Swaps on an antibody against a STAS-like domain

The target was a STAS-like domain-containing protein from Alphaproteobacteria, and the binder was an antibody Fv, the paired variable domains VH and VL. Each domain reaches out with three loops, called H1 to H3 in VH and L1 to L3 in VL. Residues were numbered straight along each chain, not by an antibody scheme. Nothing here was tested at the bench: the structures and the outcomes alike were computed predictions.

Target sequence: MVITVLDHVPHCYTPQDGTVILALLRPAFARGQRITLSFSGVSDVPSSFINASLVPFVQAYGADWVKAHLVLTGVTRQVADMVRRCFANAERILEAA

Starting design, VH and VL: VH: DVQLQESGPSLVKPSQTLSLTCSVTGDFDEYFLVSWIRKFPGNRLEYMGYVDYDNEQYYNPSLKSRISITRDTSKNQYYLDLNSVTTEDTATYYCANLQRYYWGQGTLVTVSA VL: DIVLTQSPATLSVTPGNSVSLSCRASQSVLNLLHWYQQKSHESPRLLIKAASTRRSGIPSRFSGSGSGTDFTLSINSVETEDFGMYFCQQYLRPSVTFGGGTKLEIK

Here is the predicted structure of the unmutated complex.
């Protein structure tokens, strides 16, 4: 299943934009499905967007699980680095608690 | 830190509903999952199910017709109801967050006439 | 459901010797498998996460290996404190499952 981010939000700027993406992914992840999420056309994202769209799944299922069920395509270096940073921070919080 | 504590009756009669409460305290976020797991007298563990942060429930198929897992976010409490119990439901019941590896101390529930 | 089969059911060992515990999944769970230890009257304790990553504070004599369907927990030079139950747990699906357990006991 492929979801293109810009088909569902006009930009990836806000936590509200992120919650739209979260809502699309949640039913599929609840069934254990593997999803491809395309960032085609997105040059950069703030941490607030990633924290609202993807990090809740890391907190619920763990980063290993998310990496196994989520494939990111069409990402710029900035987008890839932001996702990596946000996931690493979420994992650090889980291990510390 | 996070603490989970099970509470409820230690003795339930056959055909009744077993009802347990898990109280969660400490520093946890809104994405915290609570699962229920039980350990039978022979040391076998059985995953029973969970309720997630959006109130979605996931139940072990072997229990699906008898089990309900719910929560009250205002109280940080999670509930297990198991209907129509038999002596084979005698077990130690745990609530847990498996992603952060927090387990309650467990509560023994005996089903006996 | 994903069935996890642990073998052997009971493993008797003299302290100082090394052992391997097996967990086999009915379908691939990738590396999404945990190993737990449970001693009498205690809650389960995570030893190994994601097939091979030792949890902080777990002694280095514990190690995990495998992926897909075949997983192994190894304990080098078993100590008396290691006796108890060992469970594998898959988390590929939100509805997790546990293996039947291996009892590690003194020979």
């Amino acid at each position: 299943m492929v979801i293109t981010v810009l088909d569902h939000v006009p930009h990836c700027y806000t936590p509200q934009d992120g919650t739209v993406i979260l809502a699309l992914l949640r039913p599929a992840f609840a069934r254990g499905q593997r999803i491809t999420l395309s960032f085609s056309g997105v040059s950069d994202v703030p941490s607030s967007f990633i924290n609202a769209s993807l990090v809740p799944f890391v907190q619920a299922y763990g980063a290993d699980w998310v990496k196994a069920h989520l494939v990111l395509t069409g990402v710029t270096r900035q987008v890839a680095d932001m996702v990596r940073r946000c996931f690493a921070n979420a994992e650090r919080i889980l291990e510390a608690a | 830190d996070v603490q989970l504590q099970e509470s409820g009756p230690s003795l339930v009669k056959p055909s009744q509903t077993l009802s347990l409460t898990c109280s969660v305290t400490g520093d946890f976020d809104e994405y915290f999952l609570v699962s229920w797991i039980r350990k039978f007298p022979g040391n076998r563990l059985e995953y029973m199910g969970y309720v997630d942060y959006d109130n979605e429930q996931y139940y072990n198929p072997s229990l699906k017709s008898r089990i309900s897992i719910t929560r009250d976010t205002s109280k940080n409490q999670y509930y297990l109801d198991l209907n129509s119990v038999t002596t084979e439901d005698t077990a130690t019941y745990y609530c847990a967050n498996l992603q952060r590896y927090y387990w309650g101390q467990g509560t023994l529930v005996t089903v006996s006439a | 459901d994903i069935v996890l089969t642990q073998s052997p059911a009971t493993l008797s060992v003299t302290p100082g010797n090394s052992v391997s515990l097996s967990c086999r999944a009915s379908q691939s769970v990738l590396n999404l498998l945990h190993w737990y230890q449970q001693k009498s009257h205690e809650s389960p304790r995570l030893l190994i996460k994601a097939a091979s990553t030792r949890r902080s504070g777990i002694p280095s004599r514990f190690s995990g290996s495998g992926s897909g369907t075949d997983f192994t927990l190894s304990i080098n030079s078993v100590e008396t404190e290691d006796f108890g139950m060992y469970f594998c747990q898959q988390y590929l699906r939100p509805s997790v499952t546990f293996g039947g357990g291996t009892k590690l006991e003194i020979k």

The starting design was modelled against the target, but no individual contact was settled enough to describe. It served as the first reference. Each design below was built on the reference of the moment, and replaced it only if predicted to do better.

1. The first design put serine in place of VH Asp54, in H2, and alanine in place of VL Pro94, in L3. The effect of this pair on binding, judged against the reference, was a predicted reduction. The reference stayed. Neither original residue had held a steady contact, and the model could not place the new ones reliably. The contacts therefore did not explain the result, nor say which swap mattered.

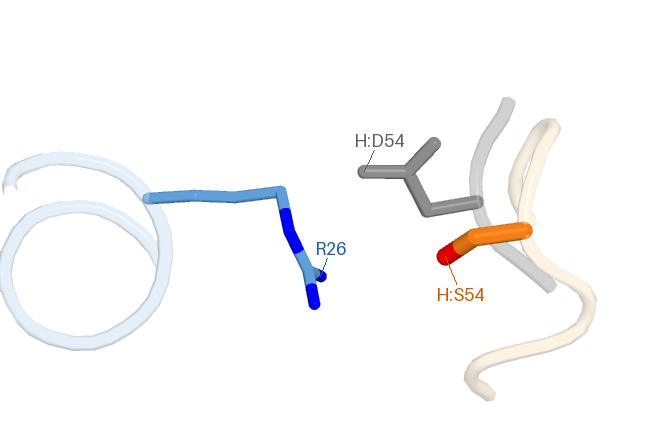
Serine in place of VH Asp54, laid onto the earlier pose near target Arg26, with the old side chain in gray, the new one in orange and the target in blue. Each close-up shows one of several predicted models, with close polar atoms joined by dashes; a bond that most other predictions lack is treated as absent in the text.

2. The next design put arginine in place of VH Tyr53, also in H2. With that swap, the binder was predicted to grip the target worse, and the reference was kept. Tyr53 had shown no steady contact, and Arg53 had no dependable placement. The swap traded an aromatic ring for a long, positively charged chain, which may have suited this surface less well, but no contact confirmed that.

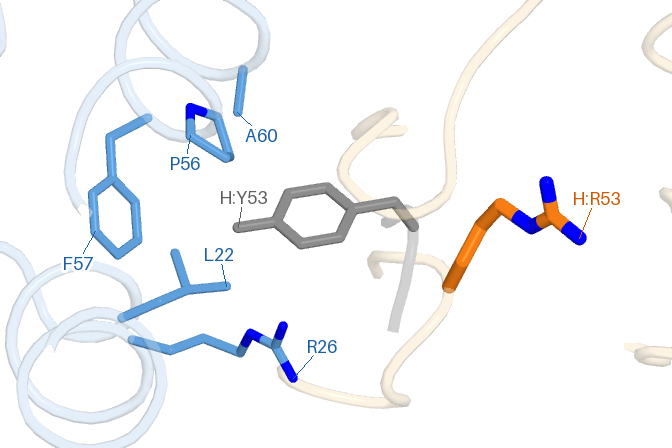
Arginine in place of VH Tyr53, with target residues Leu22, Arg26, Pro56, Phe57 and Ala60.

3. Here serine took the place of VH Asp29, in H1. With it, the overall complex seemed more tightly bound in the model, and this design became the reference. Asp29 had made no steady contact, whereas Ser29 hydrogen-bonded to target Gln59. The whole pose shifted too: VH Leu33 now packed against target Tyr61, and the backbone of VL Leu92 hydrogen-bonded to target His69. A small, uncharged polar side chain probably suited this spot beside a glutamine.

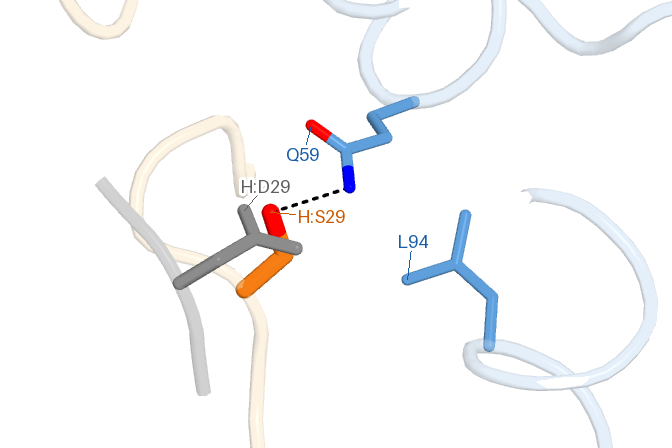
Serine in place of VH Asp29, with target residues Gln59 and Leu94.

4. Still in H1, serine replaced VH Leu33. According to the structural model, this swap decreased binding to the target by a wide margin, so the reference stood. Leu33 had been packed against target Ala60 and Tyr61; with serine, the model lost any reliable placement. The likely reason is that a short polar side chain cannot fill the greasy contact that leucine made.

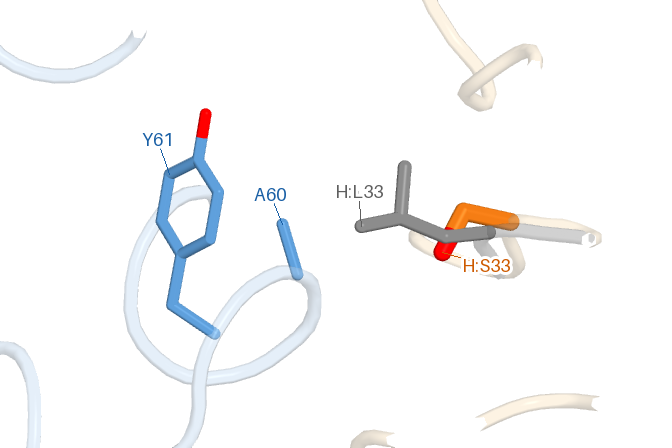
Serine in place of VH Leu33, laid onto the earlier pose, with target residues Ala60 and Tyr61.

5. This design put valine in place of VL Pro94, in L3. The Val94 form of the binder was predicted to grip the target about as tightly as the reference, which was retained. Pro94 had packed against target Gly32, while Val94 packed against target Tyr61. Elsewhere, VL Leu32 lost its packing on target Trp65. One modest nonpolar side chain had replaced another, and the gain and loss may have roughly cancelled.

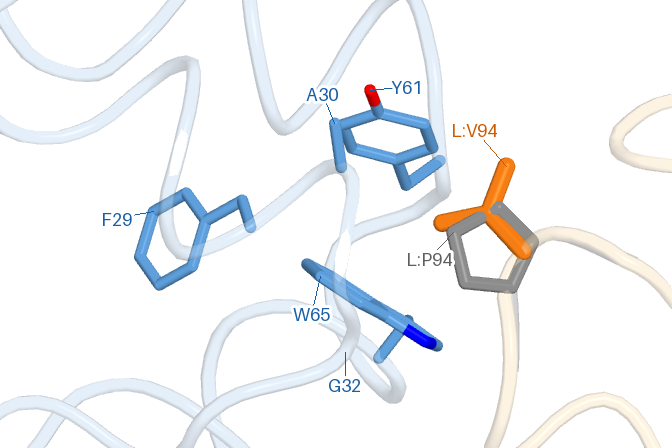
Valine in place of VL Pro94, with target residues Phe29, Ala30, Gly32, Tyr61 and Trp65.

6. Two swaps came together in H3: glutamate in place of VH Arg100 and arginine in place of VH Tyr102. Set against the reference, the pair was at a predicted disadvantage, and it was dropped. Arg100 had formed a salt bridge with target Glu91 and packed on target Leu94, while Tyr102 had hydrogen-bonded to the backbone of target Ala97. Neither replacement was placed with confidence. Setting a glutamate near Glu91 would put like charges together, a plausible cost, though the two swaps cannot be separated.

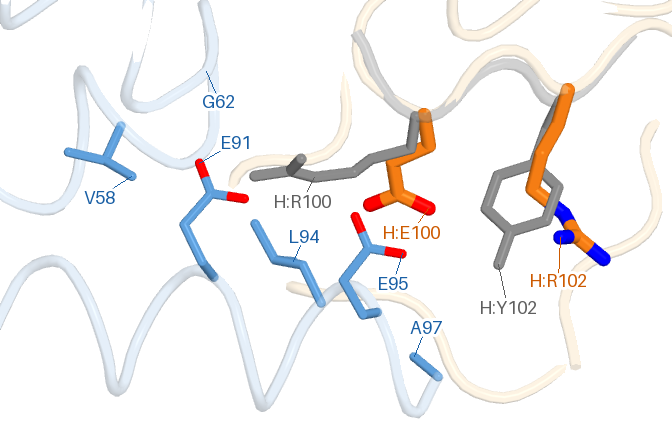
Glutamate in place of VH Arg100 and arginine in place of VH Tyr102, laid onto the earlier pose, with target residues Val58, Gly62, Glu91, Leu94, Glu95 and Ala97.

7. Back in H1, arginine replaced VH Ser29. The effect on binding, judged against the reference, was a large predicted reduction, and Ser29 was kept. The serine had hydrogen-bonded to target Gln59; the arginine found no trustworthy position. Arginine can also hydrogen-bond, so its bulk or its charge was probably the problem.

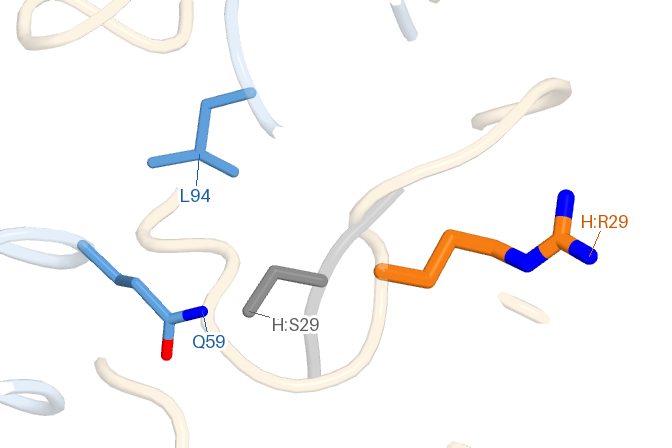
Arginine in place of VH Ser29, laid onto the earlier pose, with target residues Gln59 and Leu94.

8. The next design paired proline in place of VH Arg100, in H3, with asparagine in place of VL Leu92, in L3. With both, the binder was predicted to grip the target far better, and it became the reference. On the spot, contacts were lost: the salt bridge to target Glu91 went, and Asn92 made only slight contact with target Trp65 and His69, where Leu92 had packed on His69 and bonded to both through its backbone. But the pose shifted. VH Leu98 now packed on target Tyr61, VH Tyr101 packed on target Leu94, and VH Gln99 hydrogen-bonded to the backbone of target Ala60. The fuller use of H3 may account for the gain; the share owed to each swap is unknown.

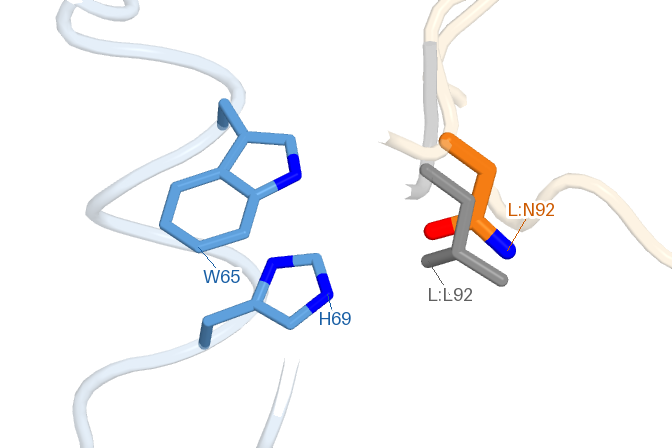
Asparagine in place of VL Leu92, with target residues Trp65 and His69.

9. This design put arginine in place of VH Tyr50, in H2, and isoleucine in place of VL Arg93, in L3. With the two together, the overall complex seemed more tightly bound by prediction, and the reference moved again. Tyr50 had only grazed target Tyr61, and Arg50 made no steady contact. Arg93 had hydrogen-bonded to the backbone of target Phe29; Ile93 gave that up but still packed on target Tyr61 and Trp65. Meanwhile VH Asp52 gained a salt bridge with target Arg26, a pairing of opposite charges that may have helped. Neither swap can be credited alone.

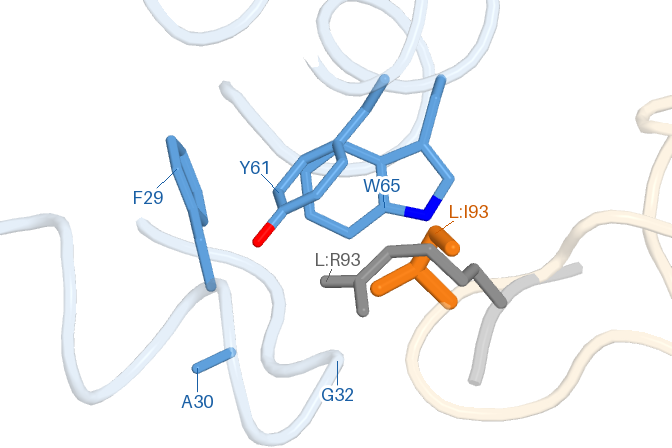
Isoleucine in place of VL Arg93, with target residues Phe29, Ala30, Gly32, Tyr61 and Trp65.

10. Two VL swaps followed: lysine in place of Leu32, in L1, and arginine in place of Lys49, in the framework. According to the structural model, they decreased binding sharply, and the reference held. Locally the contacts looked rich. Lys32 packed on target Trp65 and His69, and Arg49 formed salt bridges with target Asp64, Glu91 and Glu95, where Lys49 had paired with Glu95 alone. Yet the bond from VH Asp52 to target Arg26 was lost, as was the one from VL Asn92 to target His69. Those losses may have outweighed the new charged contacts.

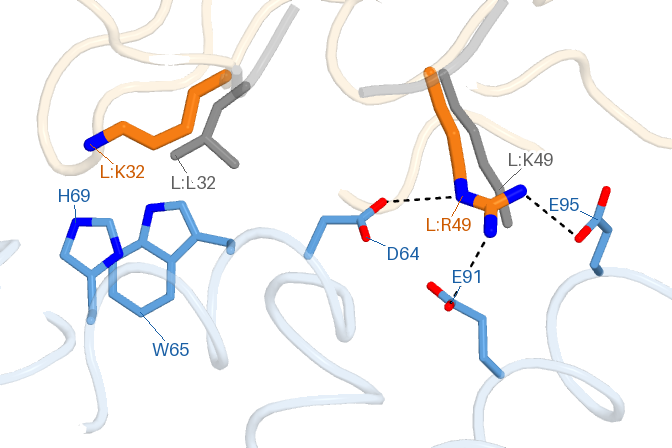
Lysine in place of VL Leu32 and arginine in place of VL Lys49, with target residues Asp64, Trp65, His69, Glu91 and Glu95.

11. Leucine then went in place of VL Asn92, in L3, restoring the starting residue there. The Leu92 form was predicted to grip the target much less tightly, so Asn92 remained. In the reference, Asn92 hydrogen-bonded to target His69; Leu92 had no reliable placement. Leucine's side chain cannot make such a bond, which probably explains part of the loss.

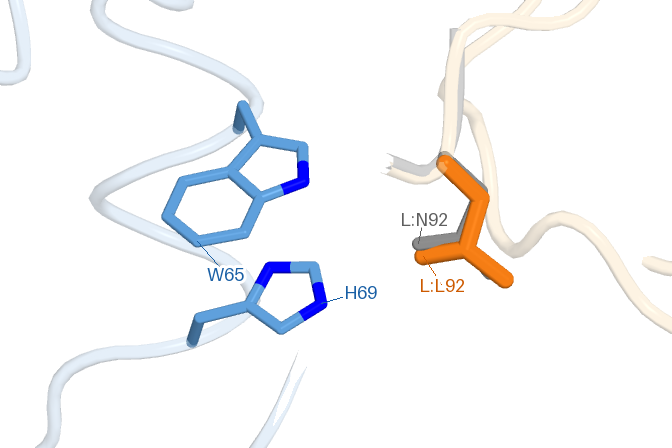
Leucine in place of VL Asn92, laid onto the earlier pose, with target residues Trp65 and His69.

12. In H3, aspartate replaced VH Tyr101. Between this variant and the reference, the predicted advantage lay with the reference. Tyr101 had packed on target Leu94 and Glu95, and Asp101 made no steady contact. An acid brings no ring to pack with and adds negative charge near a glutamate, a likely double handicap.

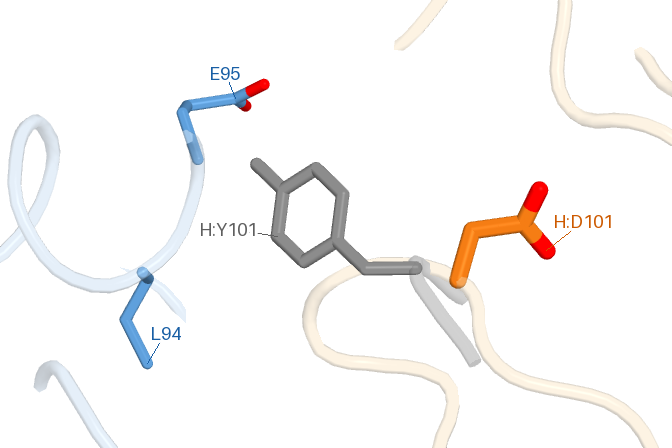
Aspartate in place of VH Tyr101, with target residues Leu94 and Glu95.

13. Two VH tyrosines became phenylalanine: Tyr31, in H1, and Tyr58, in H2. The effect on binding, judged against the reference, was a predicted reduction, and both tyrosines stayed. Phe31 packed on target Pro56 just as Tyr31 had, and residue 58 made no steady contact either way. The visible loss was elsewhere, in the salt bridge between VH Asp52 and target Arg26, which may be why the design fell behind.

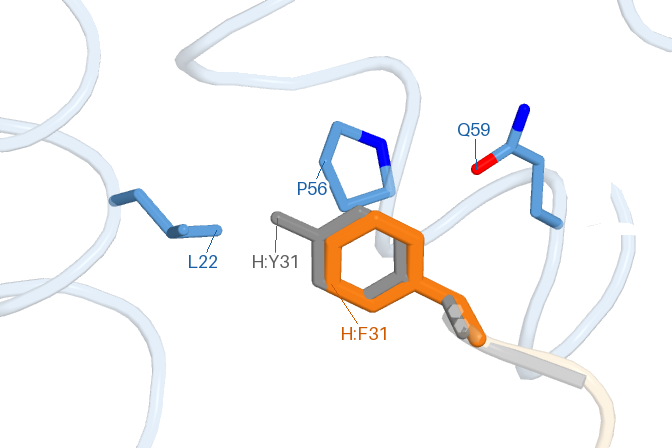
Phenylalanine in place of VH Tyr31, with target residues Leu22, Pro56 and Gln59.

14. This design combined phenylalanine in place of VH Tyr53, in H2, with lysine in place of VL Ile93, in L3. With both, the binder was predicted to grip the target worse, and it was set aside. Phe53 packed more widely than Tyr53, reaching target Phe57, Ala60 and Tyr61 as well as Arg26. Lys93, however, only brushed the target where Ile93 had packed on Tyr61 and Trp65, and VH Asp52 again lost target Arg26. Giving up a greasy side chain beside two aromatic residues may have cost more than Phe53 gained.

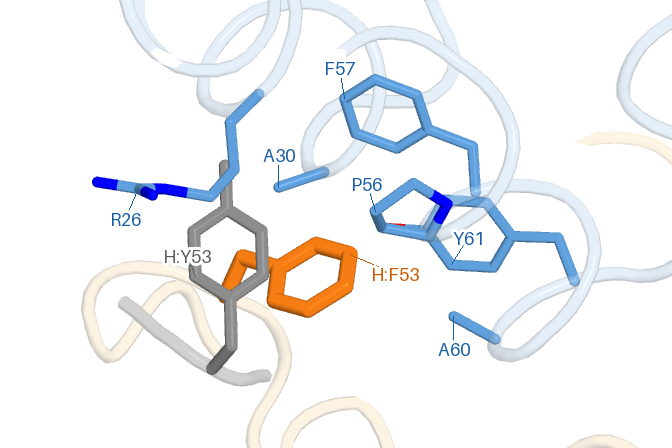
Phenylalanine in place of VH Tyr53, with the old binder laid onto the new pose and target residues Arg26, Ala30, Pro56, Phe57, Ala60 and Tyr61.

15. In H3, phenylalanine replaced VH Tyr102. With this swap, the overall complex seemed just as tightly bound in the model, and the reference was left unchanged. Tyr102 had hydrogen-bonded to the backbone of target Leu94 and packed on target Ala97; Phe102 kept only the packing. The hydroxyl probably contributed little here.

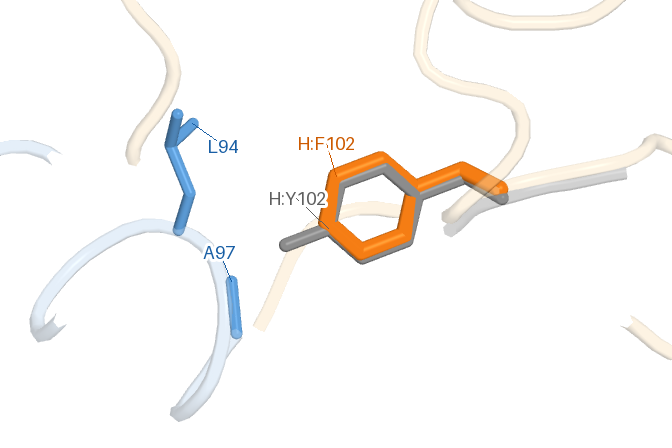
Phenylalanine in place of VH Tyr102, with target residues Leu94 and Ala97.

The overall best was therefore the design from paragraph 9, predicted to bind far better than the starting one. It carried Ser29, Arg50 and Pro100 in VH, and Asn92 and Ile93 in VL.

Final design, VH and VL: VH: DVQLQESGPSLVKPSQTLSLTCSVTGDFSEYFLVSWIRKFPGNRLEYMGRVDYDNEQYYNPSLKSRISITRDTSKNQYYLDLNSVTTEDTATYYCANLQPYYWGQGTLVTVSA VL: DIVLTQSPATLSVTPGNSVSLSCRASQSVLNLLHWYQQKSHESPRLLIKAASTRRSGIPSRFSGSGSGTDFTLSINSVETEDFGMYFCQQYNIPSVTFGGGTKLEIK

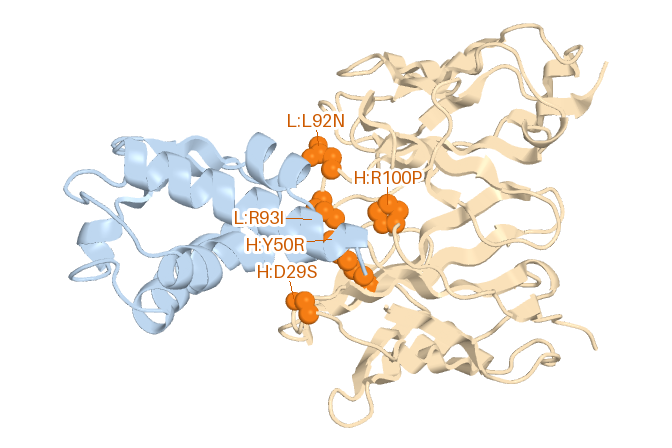
The whole final complex, with the target in pale blue, the binder in pale orange and the side chains that differ from the start as orange spheres.

What did this target want from a binder? The predictions favored a greasy centre around target Ala60, Tyr61 and Trp65, met by VH Leu33 and Leu98 and by VL Leu32 and Ile93. Serine at VH 33 was clearly disfavored; lysine at VL 32 or 93 also fared badly, though only alongside other swaps. At the edges, small polar groups did well: serine at VH 29, where both aspartate and arginine did worse, and asparagine at VL 92, where a return to leucine was costly.

Charge had to match its neighbor. Target Arg26 called for acids, supplied in the final model by VH Asp52 and Asp54, and designs that loosened Asp52's hold tended to fall behind. Target Glu95 was paired with VL Lys49. In H3, an aromatic ring was favored at VH 101, while VH 102 appeared to need the ring more than the hydroxyl. VH Tyr53 should not become arginine; phenylalanine there was never tried alone. VL Pro94 tolerated valine, at least in an earlier reference. The broadest caution was that extra contacts did not guarantee a better prediction, so a swap is best judged by what it does to the whole interface.